Nanobody design against a Nostocaceae DUF4351 domain-containing protein

A tryptophan near the end of the chain marks this site on a DUF4351 domain-containing protein from Nostocaceae. Around it lies a largely helical surface rich in acidic residues. The binder is a 125-residue nanobody, and every structure and binding effect described here is computed, not measured.

The target sequence, possibly one domain of the protein: MTTIILYKFSTLSREEIEAMLGLISEEPRAIREAREQEARSLILRQLNRRVGTIDDELQRQIQALSLEQVEALGEALLDFAAIADLEAWLQT

The starting nanobody: QVQLVETGGGLVQTGGSLRLSCKASGRTSPFHLMGWFRQAPGKERDFVAKIGAIRGKTTYADSVKGRFTISRDNASNMVYLLMNNLKPEDTAVYYCAAVDFTPGPGDEPEDYSYWGQGTQVTVSS

The predicted pose of the binder on its target:
């Protein structure tokens, strides 16, 4: 992508510049959201291995976590012994 | 590797205010629980306040309710303690604490895995 170079060598309309910036903004958001979903999927698999089957309500709560909160769960799950630990963890 | 560092302590008159800060370094993920404890000379470390990472649930010791406010910024791994209407009995070394998981309620020192070095708060008459 050579957006900076393009504006340096040609005159673009305001509408063209805004469209280019809008496409760049949308692309980073889509990539970020995909990374967040991948992280949540990996954490759910780890949870299933450590504490067993996660019901739909708990899955929904985990899917609603921010990326930062998913990372915190990744640190905490290493010490979980039972599903009740996950339930208590989510209420703080 | 993980270090907690408190700042913001000092000398203040009765009725005054201070804001303590605690920065966690050595990792980027937020802690499940972060909190503040305090220790006056000759006494044990006493619970002051804690805050969770998920709902932001706060809990305070009875002696500080209504006067102290705990808050956190998960993105920066910071926790704060705003102390208003300070009294001489609030004089202590204040410690920041953190943990990734505890089966306990989070209001005892043994519930926490990481500790700061402490910052002195002195409230004069």
């Amino acid at each position: 992508m050579t957006t900076i170079i393009l504006y340096k060598f040609s005159t673009l309309s305001r509408e063209e510049i805004e469209a280019m910036l809008g496409l760049i903004s949308e692309e980073p958001r889509a990539i970020r959201e995909a990374r967040e979903q991948e992280a949540r999927s990996l954490i759910l698999r780890q949870l299933n291995r450590r504490v067993g089957t996660i019901d739909d309500e708990l899955q929904r709560q985990i899917q609603a976590l921010s990326l930062e909160q998913v990372e915190a769960l990744g640190e905490a799950l290493l010490d979980f012994a039972a599903i009740a630990d996950l339930e208590a963890w989510l209420q703080t | 590797q993980v270090q907690l560092v408190e700042t913001g302590g000092g000398l203040v008159q009765t009725g005054g205010s201070l804001r303590l800060s605690c920065k966690a370094s050595g990792r980027t993920s937020p802690f499940h629980l972060m909190g503040w404890f305090r220790q006056a000379p000759g006494k044990e470390r006493d619970f002051v306040a804690k805050i969770g990472a998920i709902r932001g649930k706060t809990t305070y010791a009875d002696s500080v309710k209504g006067r102290f406010t705990i808050s956190r910024d998960n993105a920066s791994n910071m926790v704060y303690l705003l102390m208003n209407n300070l009294k001489p009995e609030d004089t202590a070394v204040y410690y920041c604490a953190a943990v990734d998981f505890t089966p306990g309620p989070g209001d005892e020192p043994e519930d926490y895995s990481y500790w700061g070095q402490g910052t002195q708060v002195t409230v004069s008459s």

Numbering runs sequentially along each chain, with no antibody scheme. At the start, the binder's CDR1 loop reaches from target Glu68 and Glu75 to Trp89 and Thr92. CDR2 meets target Leu65, Gln69 and the stretch from Trp89 to Thr92, while CDR3 covers a patch between Glu75 and Asp85. Each candidate makes substitutions in the incumbent, the best binder so far, and is compared with it.

With arginine 27 to glutamine in CDR1, the binder is predicted to hold the target less firmly, so the incumbent stays. Arg27 forms a salt bridge with target Glu75. Glutamine is shorter and uncharged, so losing that pairing is a likely cost, although the candidate cannot be placed reliably on the target.

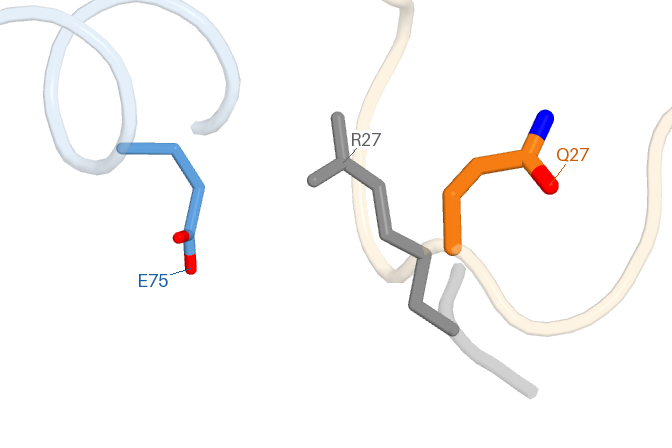
Arginine 27 to glutamine, with the old side chain in gray, the new one in orange and target Glu75 in blue. The close-ups each come from a single predicted structure, whose polar contacts are dashed; some don't hold up in repeat predictions, and the text doesn't count them.

The next candidate changes phenylalanine 101 to glutamine in CDR3, and its computed binding is far weaker than the incumbent's. Phe101 lies against target Ala76, Asp79, Phe80 and Asp85. No dependable complex emerges for glutamine, whose flexible, polar side chain is probably a poor replacement for a broad nonpolar ring.

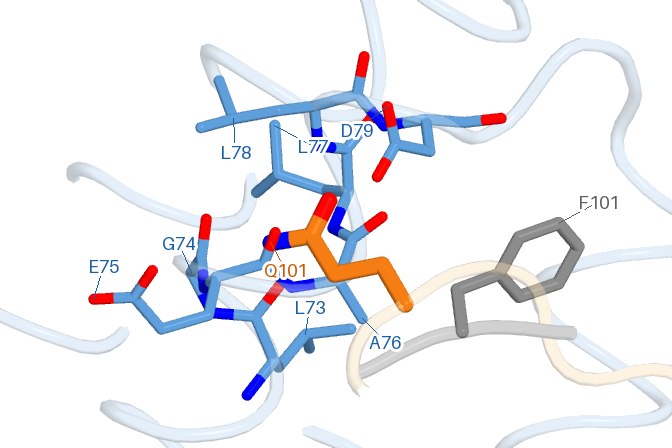
Phenylalanine 101 to glutamine, overlaid on the earlier pose beside target Leu73 through Asp79.

The modeled complex suggests that isoleucine 54 to valine in CDR2 leaves binding about the same, and it is not adopted. One carbon smaller, valine still rests against target Trp89 and Leu90 and keeps the hydrogen bond from its backbone to Gln69. It gives up packing with target Leu65 and Gln69 and a backbone bond to Thr92, which appear dispensable here.

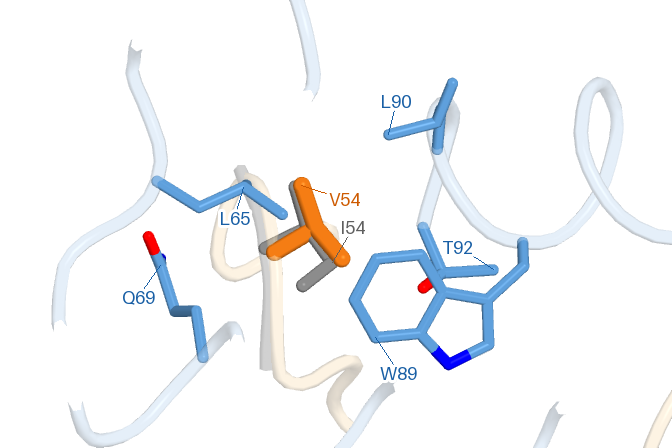
Isoleucine 54 to valine, with target Leu65, Gln69, Trp89, Leu90 and Thr92.

With arginine 27 to leucine and phenylalanine 101 to histidine, predicted binding weakens sharply. Leucine cannot form the salt bridge to target Glu75, and histidine offers a smaller, more polar ring to the patch around target Phe80. The candidate's position is uncertain, and the loss cannot be divided between the substitutions. Neither is kept.

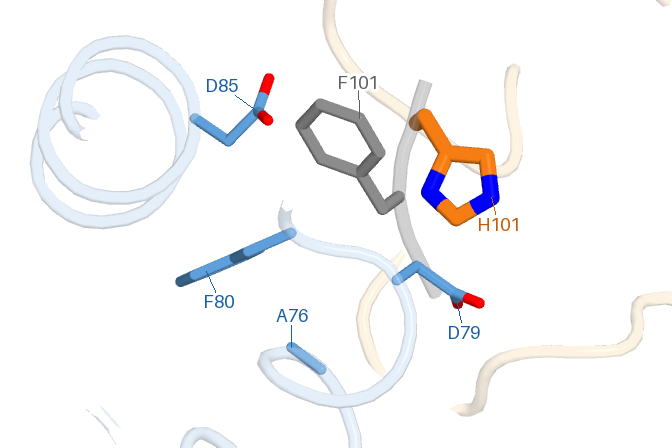
Phenylalanine 101 to histidine, with target Ala76, Asp79, Phe80 and Asp85.

Changing arginine 27 to isoleucine alone should make binding much weaker. The model settles on no trustworthy arrangement, but isoleucine has no charge to offer target Glu75. Since polar and hydrophobic replacements both fall short, arginine's charge and reach seem to be what matter.

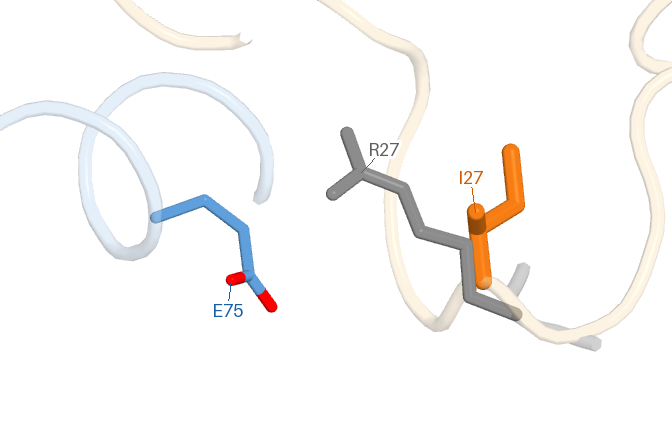
Arginine 27 to isoleucine, overlaid on the earlier pose beside target Glu75.

Introducing arginine 55 to lysine in CDR2 is predicted to strengthen binding, and this candidate becomes the incumbent. Lysine preserves the positive charge, the contact with target Gln91 and Thr92, and the backbone pairing with Thr92. Arginine's hydrogen bond to Gln91 disappears and nothing replaces it, so the contacts do not explain the gain.

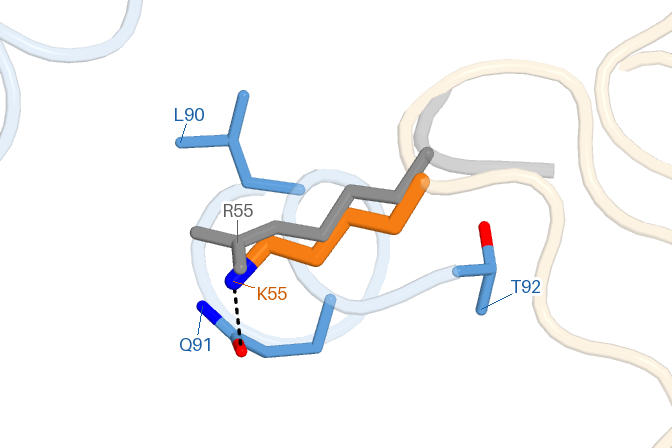
Arginine 55 to lysine, with target Leu90, Gln91 and Thr92.

With glycine 52 to aspartate and isoleucine 54 to alanine, the binder is expected to grip the target far less firmly. In the incumbent, Gly52 grazes target Thr92, and Ile54 nestles against target Gln69, Trp89 and Leu90. Aspartate may crowd the loop or be repelled by the acidic surface, while alanine removes most of a hydrophobic side chain. Without a reliable complex, either explanation remains possible, and both substitutions are dropped.

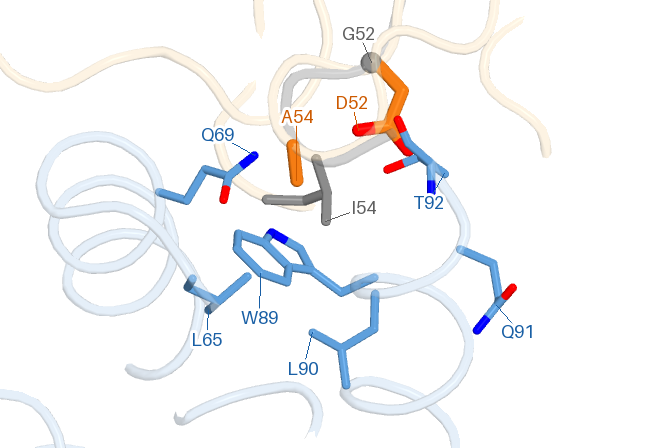
Glycine 52 to aspartate and isoleucine 54 to alanine, overlaid on the earlier pose near target Gln69, Trp89, Leu90 and Thr92.

For the candidate with proline 30 to tryptophan and isoleucine 54 to leucine, computed binding is much weaker than the incumbent's. Pro30 in CDR1 sits against target Glu68 and Ala72, whereas tryptophan meets Gln69. Leu54 retains isoleucine's packing partners but loses the backbone hydrogen bond to target Gln69, as does binder Ala53. The salt bridge from Arg27 to target Glu75 also goes, suggesting that the pair disturbs the seating of both loops.

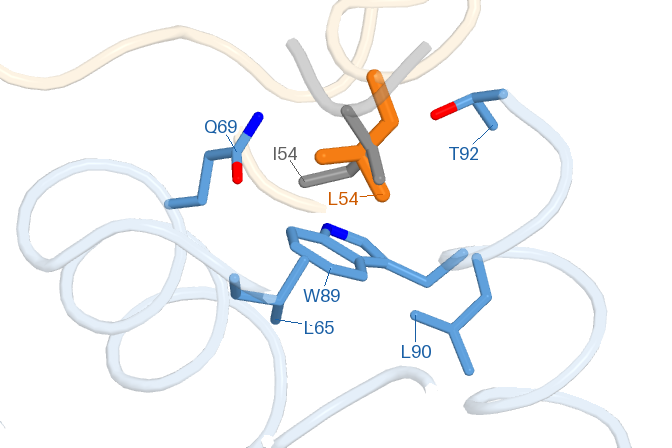
Isoleucine 54 to leucine, with target Leu65, Gln69, Trp89, Leu90 and Thr92.

Modeling suggests that histidine 32 to asparagine in CDR1 tightens binding, and it is carried forward. Asparagine stays against target Trp89 and Thr92 and keeps the hydrogen bond to Thr92, though not histidine's bond to the Trp89 backbone. Neighboring binder Leu33 gains contact with target Thr92. A smaller side chain may let the loop settle more comfortably against the end of the target.

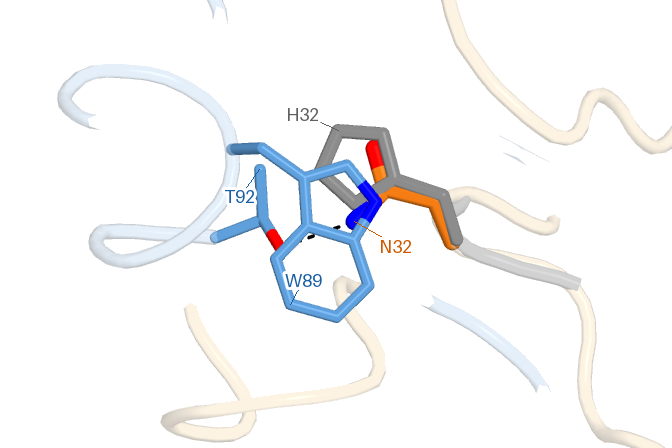
Histidine 32 to asparagine, with target Trp89 and Thr92.

With alanine 53 to isoleucine in CDR2 and glutamate 108 to arginine in CDR3, predicted binding improves, and both join the incumbent. Ile53 keeps the backbone hydrogen bond to target Gln69 and adds packing against Gln69 and Trp89. Elsewhere, binder Lys55 gains a hydrogen bond to target Gln91, the backbone of binder Asp100 bonds to target Trp89, and binder Ser29 shifts from target Glu71 to Glu75. Position 108 makes no lasting contact before or after, though its charge reversal could suit an acidic target from a distance. Better filling beside Trp89 is a plausible cause, but neither substitution is tested alone.

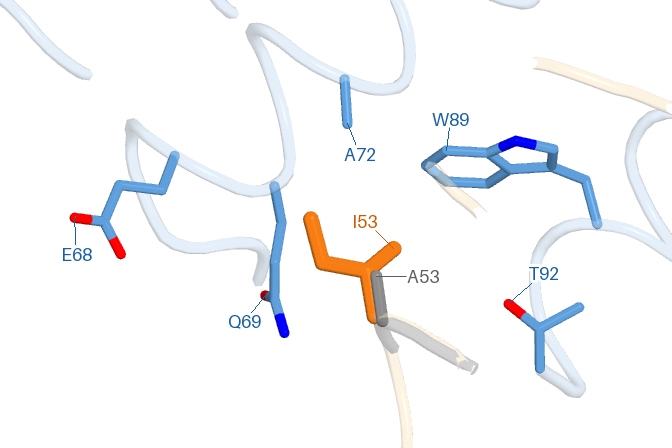
Alanine 53 to isoleucine, with target Glu68, Gln69, Ala72, Trp89 and Thr92.

Adding proline 30 to isoleucine and lysine 57 to proline should make binding far weaker, so the incumbent stands. Position 30 trades its contact with target Glu68 for a light brush with Ala72 and Glu75. Pro57 in CDR2 leans on target Thr92, which lysine only skims, but binder Ser29 loses target Glu75 and binder Ile53 loses target Trp89. Proline restricts the backbone, so removing one and adding another may reshape both loops.

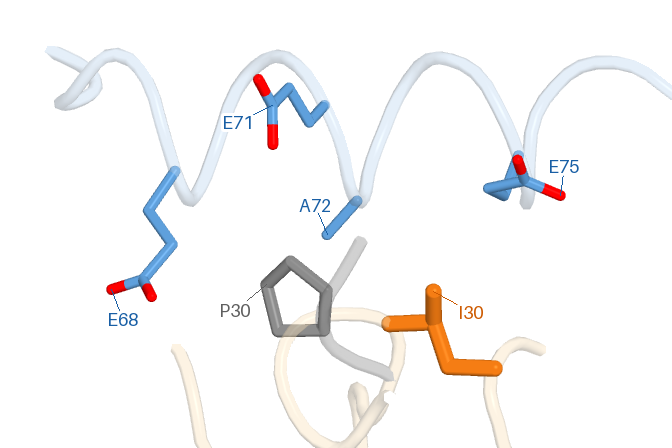
Proline 30 to isoleucine, with target Glu68, Glu71, Ala72 and Glu75.

Introducing glycine 56 to aspartate and phenylalanine 101 to arginine is predicted to lower binding greatly, and neither is retained. Asp56 in CDR2 loses glycine's backbone pairing with target Thr92. Arg101 forms a salt bridge with target Asp79, but leaves Ala76, Phe80, Asp85 and Trp89 and approaches the like charge of target Arg14. Binder Arg27 loses its salt bridge, and binder Asn32 moves toward target Ala72. The new charge pair evidently does not make up for the wider rearrangement.

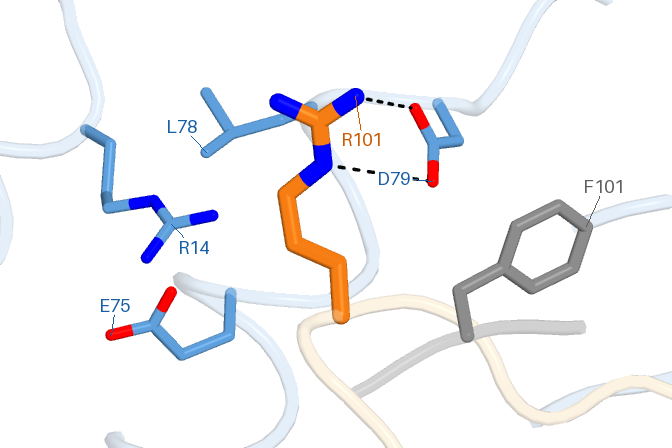
Phenylalanine 101 to arginine, with the old binder overlaid on the new pose beside target Arg14, Glu75, Leu78 and Asp79.

With leucine 33 to isoleucine in CDR1, the modeled binder holds the target about as firmly, and leucine stays. Both isomers touch target Thr92. Binder Ser29 picks up target Glu71 while binder Gly56 loses its backbone bond to Thr92, changes that seem either minor or offsetting.

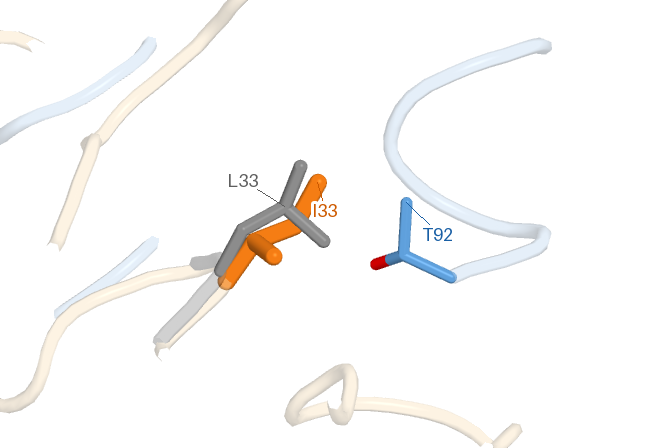
Leucine 33 to isoleucine, with target Thr92.

The candidate with phenylalanine 101 to aspartate has far weaker predicted binding than the incumbent. By now the Phe101 ring contacts target Trp89 as well as Ala76, Asp79, Phe80 and Asp85. Aspartate yields no credible placement, probably because it removes that nonpolar cover and brings a negative charge toward the target's own aspartates.

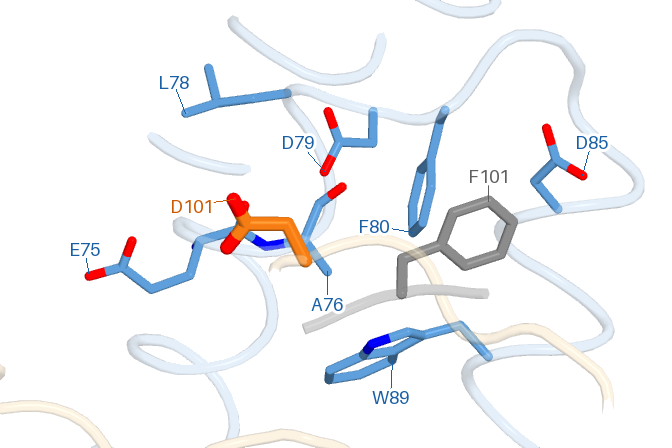
Phenylalanine 101 to aspartate, overlaid on the earlier pose near target Ala76, Asp79, Phe80, Asp85 and Trp89.

The modeled complex suggests that arginine 27 to isoleucine with isoleucine 53 to histidine loosens binding, and the pair is set aside. Ile27 makes no consistent contact where arginine pairs with target Glu75. His53 still touches target Gln69 but loses the backbone bond to it and the packing against Trp89. Binder Ser29 and Asp100 also withdraw from target Glu75. The earlier isoleucine result makes position 27 a likely contributor, while histidine's own effect is unresolved.

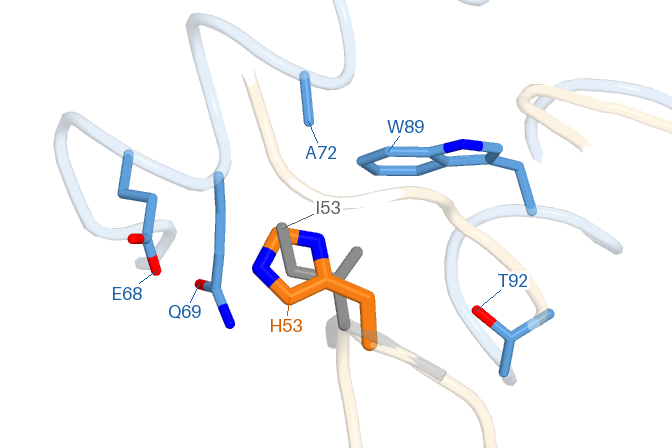
Isoleucine 53 to histidine, with target Glu68, Gln69, Ala72, Trp89 and Thr92.

With isoleucine 53 to alanine and lysine 55 to arginine, computed binding falls steeply. Both restore starting residues, replacing the isoleucine that lies against target Gln69 and Trp89 and the lysine that bonds to target Gln91. The resulting complex is too uncertain to interpret. The outcome supports keeping Ile53 and Lys55 without showing which matters more.

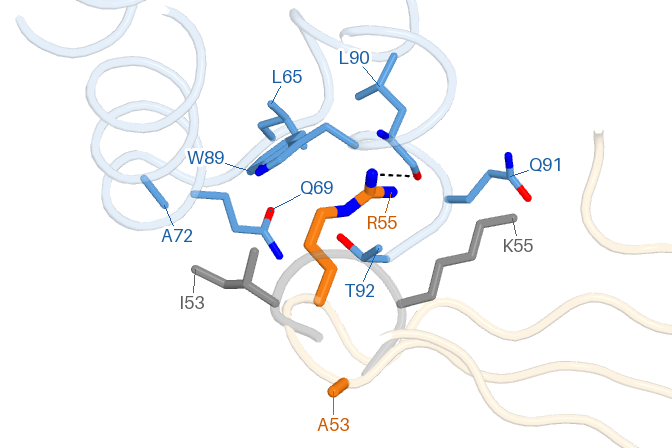
Isoleucine 53 to alanine and lysine 55 to arginine, near target Gln69, Trp89, Gln91 and Thr92.

Adding asparagine 32 to glycine and isoleucine 54 to valine should make binding tighter, and this candidate becomes the incumbent. Gly32 only brushes target Trp89 and Thr92, giving up asparagine's hydrogen bond. Val54 sheds packing with target Leu65 and Gln69 but keeps Trp89, Leu90 and its backbone bonds to Gln69 and Thr92. Binder Leu33 loses target Thr92, and binder Asp100 loses its bond to target Trp89. These losses do not explain an improvement. Valine alone is about neutral in the starting design, which hints at relief of crowding by glycine, but the background differs and the credit belongs to the pair.

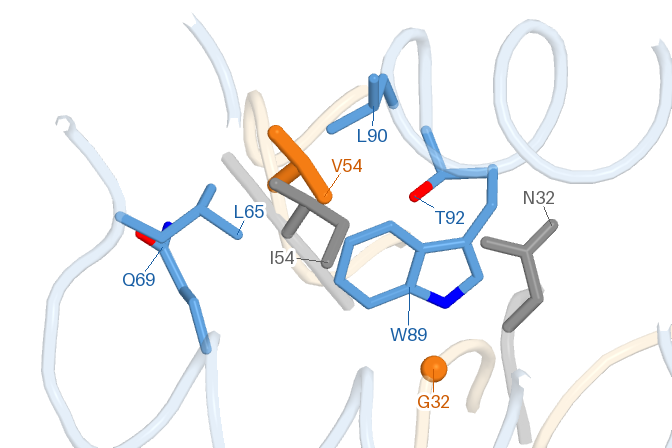
Asparagine 32 to glycine and isoleucine 54 to valine, with target Leu65, Gln69, Trp89, Leu90 and Thr92.

This last incumbent is the best design overall, with a confidently modeled interface and predicted binding far better than at the start. Its net substitutions are histidine 32 to glycine, alanine 53 to isoleucine, isoleucine 54 to valine, arginine 55 to lysine and glutamate 108 to arginine.

Its sequence: QVQLVETGGGLVQTGGSLRLSCKASGRTSPFGLMGWFRQAPGKERDFVAKIGIVKGKTTYADSVKGRFTISRDNASNMVYLLMNNLKPEDTAVYYCAAVDFTPGPGDRPEDYSYWGQGTQVTVSS

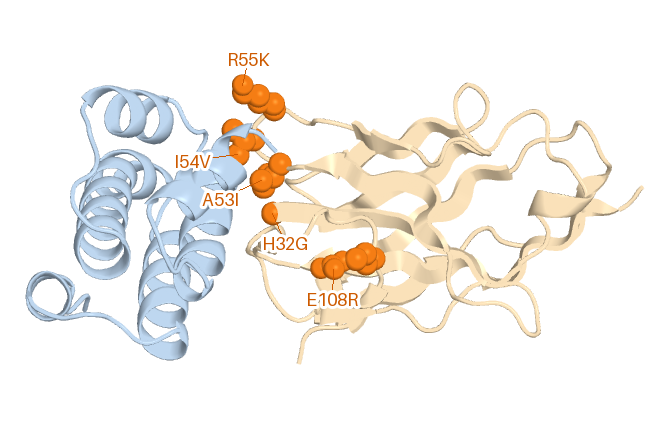
The whole final complex, with the target in pale blue, the binder in pale orange and side chains that differ from the start as orange spheres.

The predictions favor a binder that surrounds target Trp89 with nonpolar side chains. Phe101 covers it along with target Ala76, Asp79, Phe80 and Asp85, Ile53 spans from it to target Gln69 and Ala72, and valine or isoleucine at 54 meets it together with target Leu90. Polar contacts frame this core: binder Arg27 pairs with target Glu75, Lys55 bonds to target Gln91, and the CDR2 backbone bonds to target Gln69 and Thr92. Binder Asp100 also pairs with target Arg14 in the final model, though it is never varied. A small residue is favored at 32, while the separate value of Arg108 is unknown.

The predictions disfavor neutral replacements for Arg27 and polar or charged replacements for Phe101, even amid so many acidic target residues. On the less direct evidence of paired substitutions, they also argue against replacing Pro30 with a larger residue, trimming 53 or 54 to alanine, and placing aspartate at 52 or 56 or proline at 57.